The target was a peptidylprolyl isomerase from Planctomycetota.

Target sequence: MTTKSRPWRFIAASCCILAAGCSGLQNGVYREGLVSDSGEPGYITVQHCLIAFAGSDVNTATRTQEEAEKLATELFERAKAGEDFDQIVRDHTDDSPPGIYKMANFGFESDMSSRIPTNRVFPRDGMVGAFGDVGFKLAVGEYGLAPFHPEKSGFGWHIIKRLK

Starting minibinder sequence: MDEKELEEYHSHFPPMRSSGIKREAKELAKQFENLSKEEKEKIYEKTKKILERLEEEEKKEGKVSSRAELFMEFLRVLLEELEKR

Folding the sequences together gives this model.
């Protein structure tokens, strides 16, 4: 092994990884800090709370649409005020807790094949659009609200926290 | 792959659109591509039984959870992909 491979490694390897927009993903572990062409992170980890209603794509929900909007807005404000979001999810989600997902932005490699569920990284373009549109704009620790929309967010309201 | 493994595989799906469900089913079907015809048929029949049970529950109860509905869509597309391959 020679030292001549080290100089290009300091500059060229980093540039190749970033410039290629390629995966920083191995065995469900993604490289933090990668940035897409849009300036958004290449990968994020989020937790969400789903608040659904009767008539949404969640056919078991019983609350009205108006009740869902009010509850989701209230829970969003409580989360921003510092309430334990994991507890909010466990107490309220119409999805399955804990609701934690790794996501790959456009142009970044996903991996949905792992038999270990927490190693999966889901592609943004395969998810409900509003979920990814809100999530990829958050700073770490920040909350966002993806409101119900019949085409872009048909399950209901998503309260989203970026964890990484 | 048995029912528990399929449910566990799917239990961590985020809010997916139909194109995402289809992609997931295609990727899983590719993992089975090198199996014998007998092994593929066993997977197909197990998958079909799971879907039939969930459909019966939906009919009996009149509704299923959003997660079960996504799982059923995933299974329907998976069966279609297995038939093609």
């Amino acid at each position: 092994m020679t030292t001549k491979s080290r100089p290009w490694r300091f500059i060229a390897a980093s540039c190749c990884i970033l410039a290629a927009g390629c995966s920083g993903l191995q065995n469900g572990v993604y490289r933090e800090g990668l940035v897409s062409d849009s300036g958004e992170p290449g990968y994020i980890t989020v937790q969400h709370c789903l608040i659904a209603f009767a008539g949404s794509d969640v056919n078991t929900a019983t609350r009205t649409q108006e009740e869902a909007e009010k509850l989701a807005t209230e829970l969003f404000e409580r989360a921003k005020a510092g309430e334990d979001f994991d507890q909010i999810v466990r107490d309220h989600t119409d999805d399955s807790p804990p609701g934690i997902y790794k996501m790959a932005n456009f142009g970044f490699e996903s991996d949905m094949s792992s038999r270990i569920p927490t190693n999966r990284v889901f592609p943004r373009d395969g998810m409900v659009g509003a979920f990814g549109d809100v999530g990829f704009k958050l700073a770490v620790g920040e909350y966002g609200l993806a409101p119900f929309h019949p085409e872009k967010s048909g399950f209901g309201w998503h309260i989203i926290k970026r964890l990484k | 792959m048995d029912e528990k493994e399929l449910e566990e595989y799917h239990s961590h799906f985020p809010p997916m659109r139909s194109s995402g469900i289809k992609r997931e089913a295609k990727e899983l079907a590719k993992q089975f591509e090198n199996l014998s015809k007998e092994e593929k048929e066993k997977i197909y029949e197990k998958t079909k039984k799971i879907l039939e049970r969930l459909e019966e529950e939906e009919k009996k109860e009149g509704k299923v959870s959003s997660r079960a509905e996504l799982f059923m869509e995933f299974l329907r597309v998976l069966l279609e992909e297995l038939e093609k391959r």

All structures and changes in binding described here were computed, and none was checked by experiment.

In the first round, E8R and E69K produced essentially unaltered predicted binding relative to the starting design, which was retained. Binder Arg8 grazed target Pro117 and Arg120, where Glu8 had made no lasting contact, while Lys69 brushed target Asp57 as well as Asn59. Both charge reversals were probably too peripheral to matter.

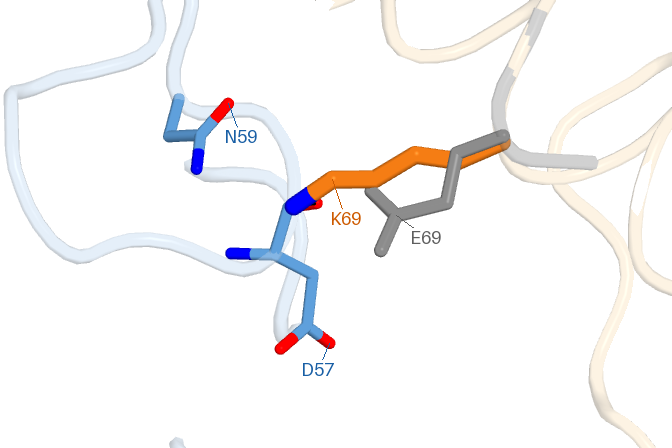
E69K is shown with the old side chain in gray, the new one in orange, and target Asp57 and Asn59 in blue. Each close-up shows one of several predicted models, with close polar atoms joined by dashes; the text follows the consensus of the predictions, so the two can differ.

P15L and E24V, compared with the best design so far, gave roughly equivalent predicted binding and were not kept. Binder loop residue Pro15 had nestled among target His48, Val128, Phe131, Phe155 and His158, whereas Leu15 lay against target Asp95 and Phe155 in a shifted pose. In helix 2, Val24 kept target Met112 and added Gly126. New contacts from binder Glu27 and Leu28 to target Met112 may have offset the losses, which included the hydrogen bonds of binder Tyr9.

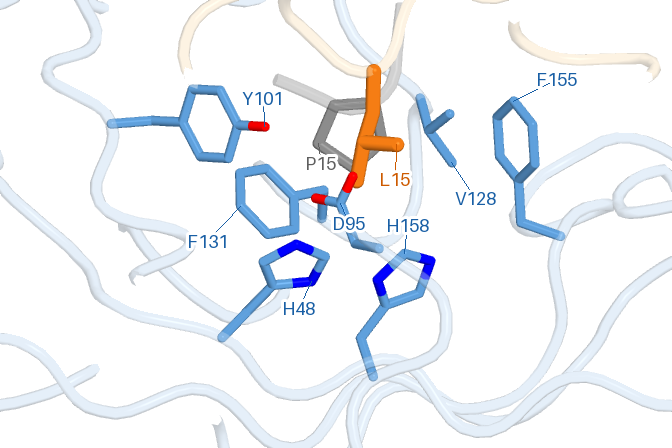
P15L is shown with target His48, Asp95, Val128, Phe131, Phe155 and His158.

The H10F and G20N variant was predicted to bind less strongly and was dropped. Binder His10 had made no stable contact, and Gly20 in helix 2 had only skimmed target Gly126. The variant could not be placed reliably, so crowding by the new asparagine side chain remained a conjecture.

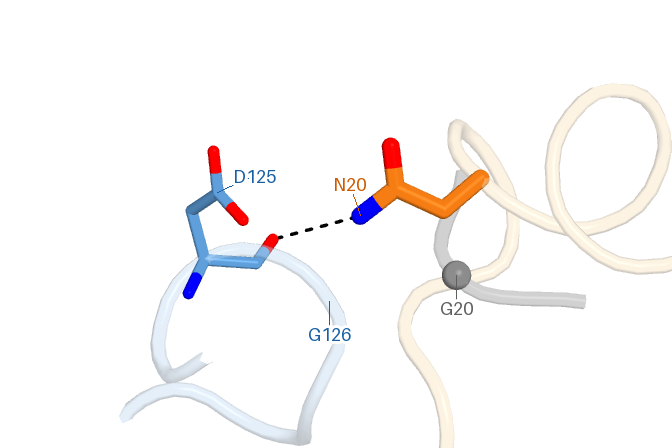
G20N is shown with target Asp125 and Gly126.

When M1F and S65T were introduced, modelled binding was left essentially unchanged, and neither was kept. Binder Phe1 gained a contact with target Arg115, Thr65 settled against target Thr60, and binder Ser66 formed a hydrogen bond to target Asn59. These extra contacts brought no evident benefit.

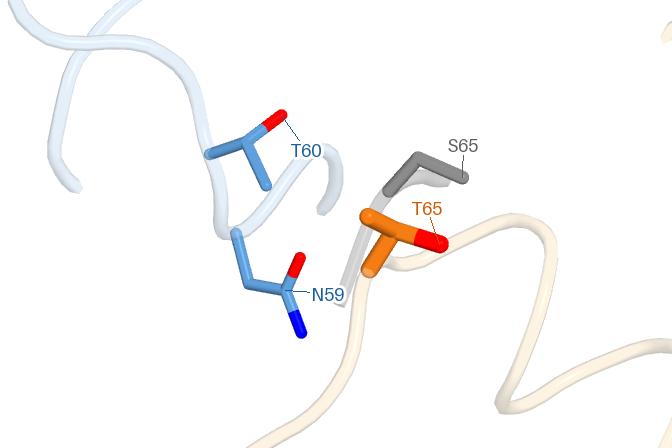
S65T is shown with target Asn59 and Thr60.

With G20N and R23Y, predicted binding came out weaker than for the best design so far, which stood. Binder Arg23 in helix 2 had rested on target Met112 and Pro123 and formed a salt bridge with Asp125, which neutral tyrosine could not reproduce. No dependable pose emerged, however, and G20N may have contributed.

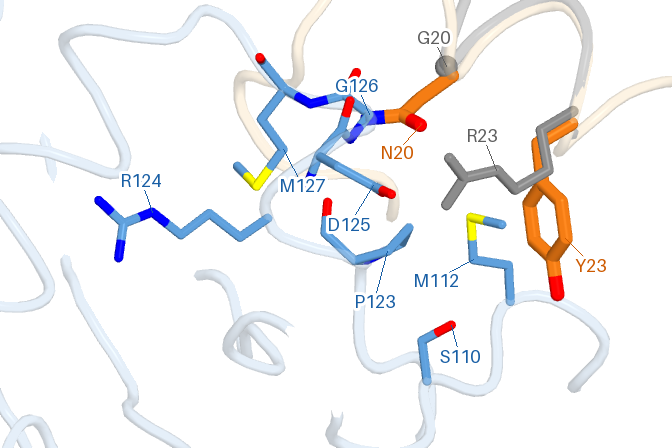
R23Y and G20N are overlaid on the earlier pose, with target Met112, Pro123, Asp125 and Gly126.

What P15Q and R67M produced was weaker predicted binding, and both were discarded. The first put a polar side chain where binder Pro15 had filled a largely aromatic pocket. The second removed Arg67 of binder helix 4, which had formed a salt bridge with target Asp95 and a hydrogen bond with Ser96. The variant's placement was uncertain, and either loss could have been responsible.

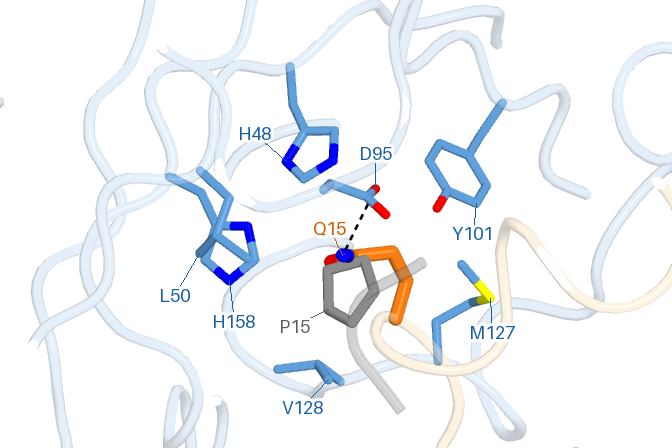
P15Q is shown with target His48, Tyr101, Met127, Val128 and His158.

R67V alone, compared with the best design so far, produced looser predicted binding and was rejected. No reliable pose was found, but the single replacement isolated the importance of binder Arg67. Short, uncharged valine presumably could not substitute for its pairing with target Asp95.

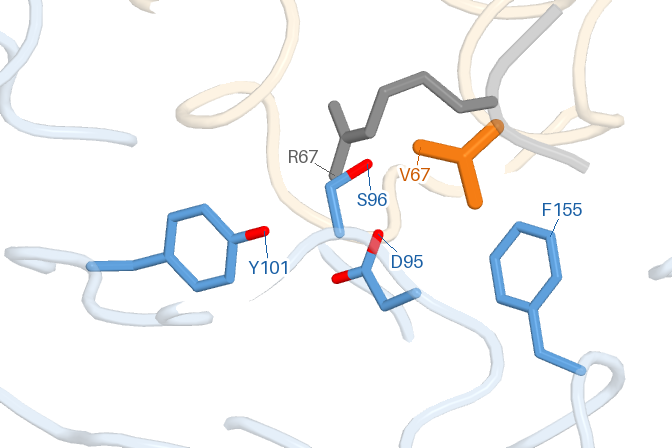
R67V is shown with target Asp95, Ser96, Tyr101 and Phe155.

The Y9A and Q31M variant was computed to bind less strongly and was set aside. Binder Tyr9 in helix 1 had lain against target Arg120 and hydrogen-bonded to the Met112 backbone, while binder Gln31 in helix 2 had bonded to the backbone of target Ser113. Neither new side chain could donate such a bond, a plausible cause, although the pose was unresolved.

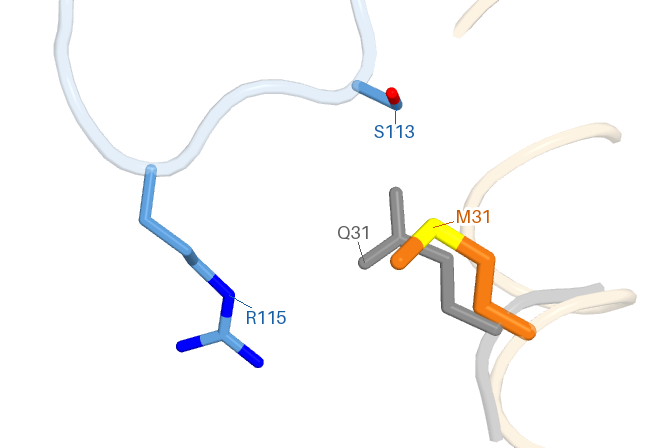
Q31M is overlaid on the earlier pose, with target Ser113 and Arg115.

When P14K and R23E were introduced, predicted binding was weakened, and the pair was dropped. Binder Pro14 had sat against target Tyr101, Phe122 and Met127, an unpromising setting for a charged lysine. Glu23 would also have put a negative charge near target Asp125. Without a trustworthy pose, both explanations remained inferences.

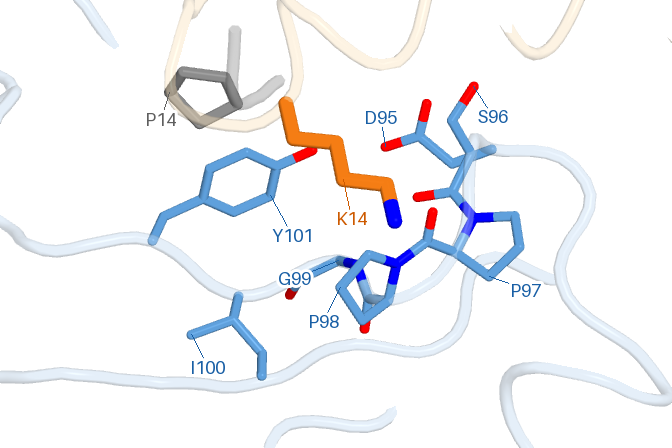
P14K is overlaid on the earlier pose, with target Asp95 through Tyr101.

With P14I, M16Q and E24R, modelled binding came out weaker, and none was kept. Binder Pro14 and Met16 had both touched target Phe122, and binder Glu24 had leaned on target Met112. The replacements may have disturbed this nonpolar patch, but the binding mode was uncertain and their effects could not be separated.

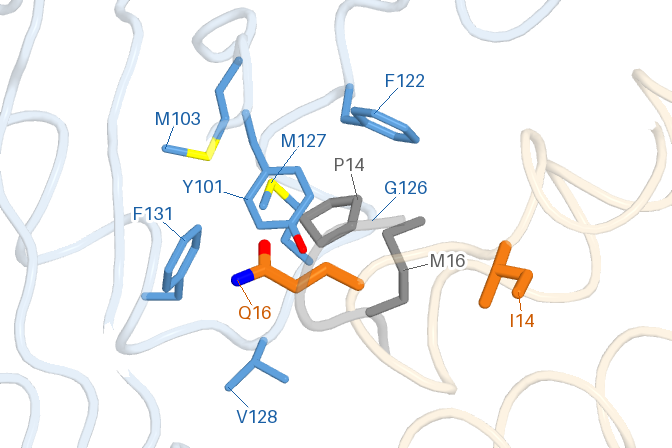
M16Q and P14I are overlaid on the earlier pose, with target Tyr101, Phe122, Gly126 and Met127.

F13M and K63Y produced essentially unaltered predicted binding and were not adopted. Binder Met13 lost the packing of Phe13 against target Phe122 but kept its backbone hydrogen bond to target Tyr101, suggesting that the ring was dispensable. Binder Tyr63 gave up only a glancing contact with target Asn59.

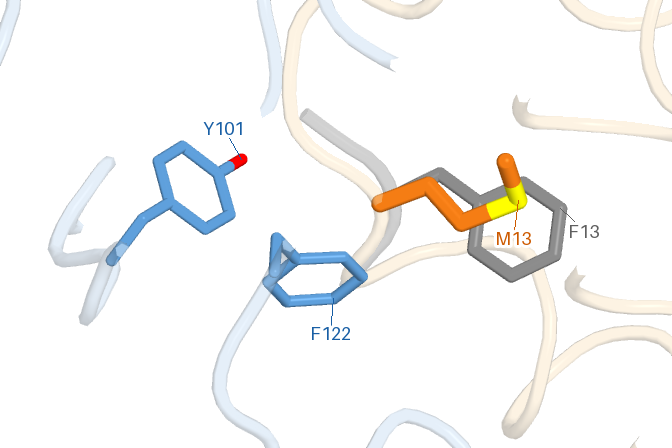
F13M is shown with target Tyr101 and Phe122.

H12S, P14L and E69T gave predicted binding about equivalent to that of the best design so far, which stayed in place. Binder Ser12 still met target Pro117, and Thr69 still grazed target Asn59. The pose shifted, bringing binder Leu14 against target Asp95 and Phe155 while binder Pro15 took over packing on target Tyr101 and Met127. This exchange may have compensated for the contacts lost by binder Tyr9 and Phe13.

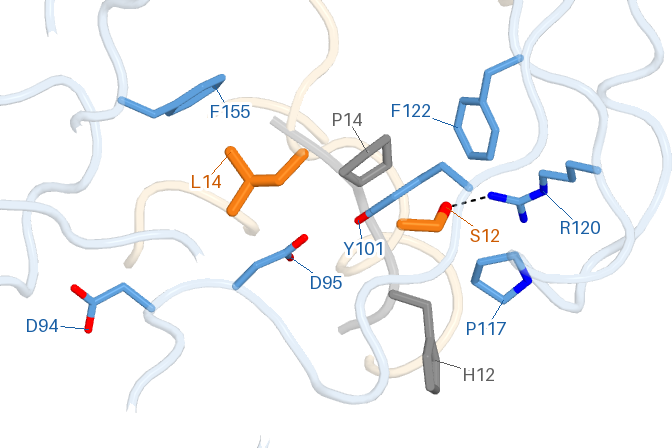
P14L and H12S are shown with target Asp95, Tyr101, Pro117, Phe122 and Phe155.

The K63S variant was predicted to bind about as strongly and was not kept. Shortening this binder loop residue removed a marginal contact with target Asn59. Binder Tyr9 and Phe13 also lost hydrogen bonds, and Pro15 lost touch with target Phe131, yet the contacts did not explain why this cost so little.

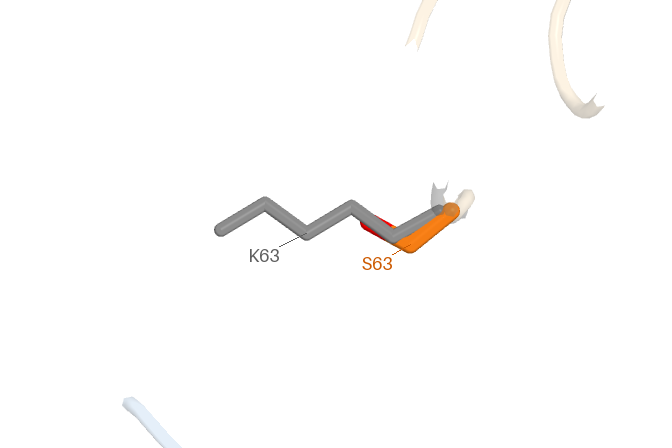
K63S is shown with the old binder overlaid on the new pose and no target residue near enough to draw.

When Y9L and V64E were introduced, computed binding was weakened, and both were rejected. No pose could be assigned with confidence. Binder Val64 had bonded to target Asn59 through its backbone, which glutamate could in principle also do, whereas Leu9 lacked the hydroxyl to bond with target Met112. This again implicated Tyr9, without excluding an effect of the new charge.

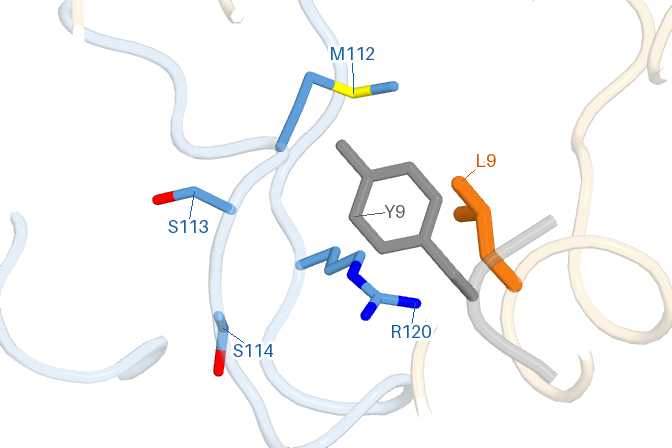
Y9L is shown with target Met112, Ser113, Ser114 and Arg120.

With E24D and R67G, predicted binding came out weaker, and the pair was discarded. The pose was indeterminate, but Gly67 necessarily forfeited the salt bridge to target Asp95 and may have loosened binder helix 4. Any further cost of the shorter Asp24 beside target Met112 could not be distinguished.

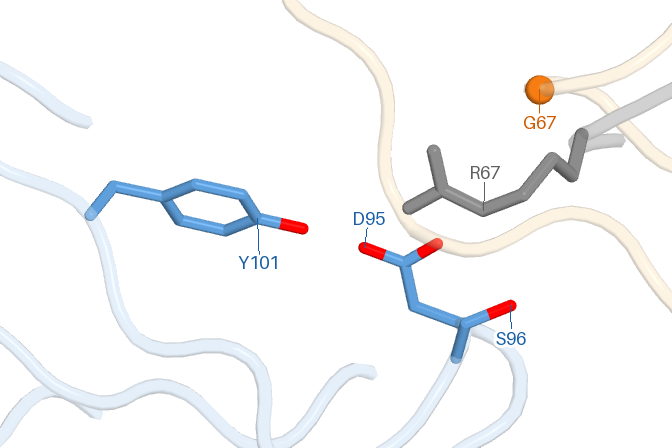
R67G is overlaid on the earlier pose, with target Asp95, Ser96 and Tyr101.

What K46I produced was tighter predicted binding, and the variant became the best design so far. Neither lysine nor isoleucine at this position in binder helix 3 made lasting contact with the target, and binder Arg67 lost its hydrogen bond to target Ser96. The contacts did not explain the gain, although an effect on the binder's own fold was possible.

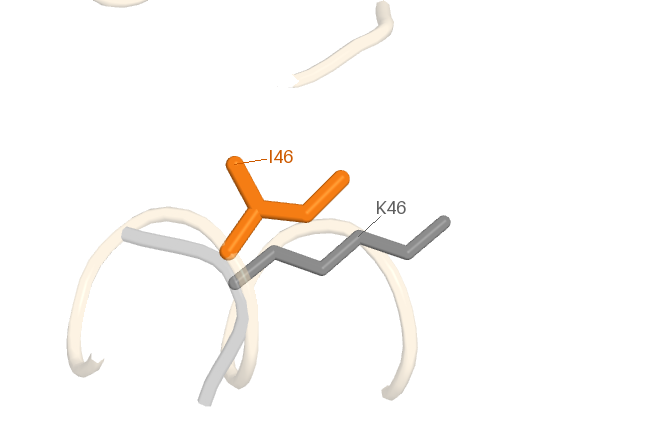
K46I is shown with no target residue near enough to draw.

M1I and M16S, compared with the K46I design, produced much tighter predicted binding and were carried forward. Binder position 1 lay against target Arg115 both before and after, and binder Glu5 now joined it. Met16 had pressed on target Phe122 and Gly126, whereas Ser16 only brushed target Gly126, Met127, Val128 and Phe155. A smaller residue may have let the binder loop seat more easily, but neither replacement was tested alone.

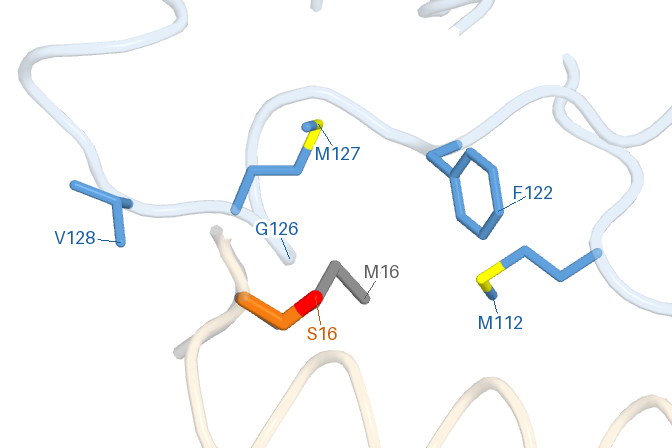
M16S is shown with target Met112, Phe122, Gly126, Met127 and Val128.

The I1M, E24L and Q31N variant was predicted to bind far more strongly than the best design so far and replaced it. Where binder Glu24 had touched only target Met112, Leu24 also reached Pro123 and Gly126, plausibly a better match for this nonpolar surface. Binder Asn31 traded contacts with target Ser113 for packing on Asp111 and a hydrogen bond to the Met112 backbone. Binder Glu5, Glu8 and Tyr9 gained contacts, while Pro15 and Arg17 lost some. No single replacement could be credited, but the return to Met1 suggested that Ile1 had not been essential.

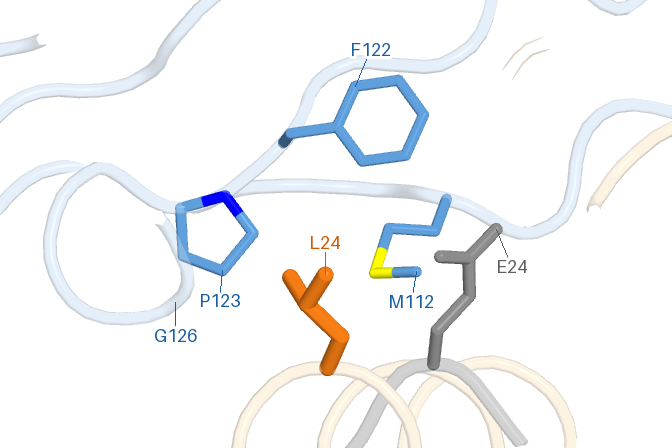
E24L is shown with target Met112, Phe122, Pro123 and Gly126.

This variant was the best overall, carrying M16S, E24L, Q31N and K46I. Its interface was modelled with confidence, and its predicted binding was far stronger than at the start.

Final sequence: MDEKELEEYHSHFPPSRSSGIKRLAKELAKNFENLSKEEKEKIYEITKKILERLEEEEKKEGKVSSRAELFMEFLRVLLEELEKR

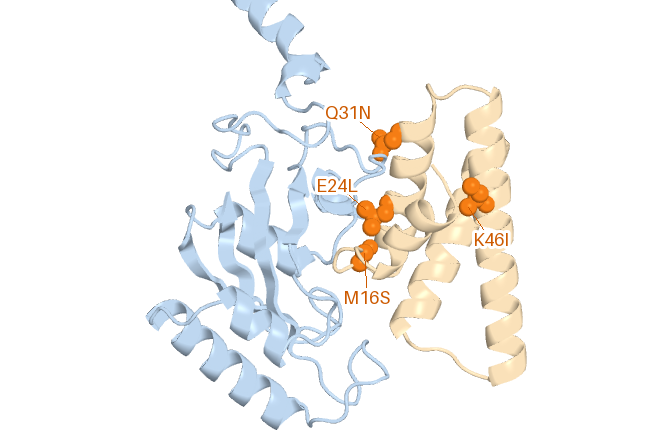
The final complex is shown with the target in pale blue, the binder in pale orange, and side chains differing from the start as orange spheres.

Overall, the predictions favored a binder loop with Pro14 against target Tyr101, Phe122 and Met127, and Pro15 in the pocket lined by target His48, Phe131, Phe155 and His158. Leucine was tolerated at either position, though with a shifted pose. The favored loop continued with a small polar Ser16, bonded to the backbone of target Gly126, and Arg17, paired with target Asp57.

Around this loop, the models favored arginines at binder positions 23 and 67 to pair with target Asp125 and Asp95, respectively, with the clearest evidence for Arg67. Target Met112 was best served by nonpolar packing from binder Leu24, Leu28 and Phe74, together with hydrogen bonds to its backbone from binder Tyr9 and Asn31. Binder Ile46 helped from outside the interface, while replacements at peripheral positions 63, 65 and 69 made little apparent difference. The predictions argued against removing Arg67. Less certainly, because these replacements came in combination, they also argued against losing Tyr9 or Arg23, enlarging Gly20 to asparagine, or putting charged or polar side chains in place of the binder's loop prolines.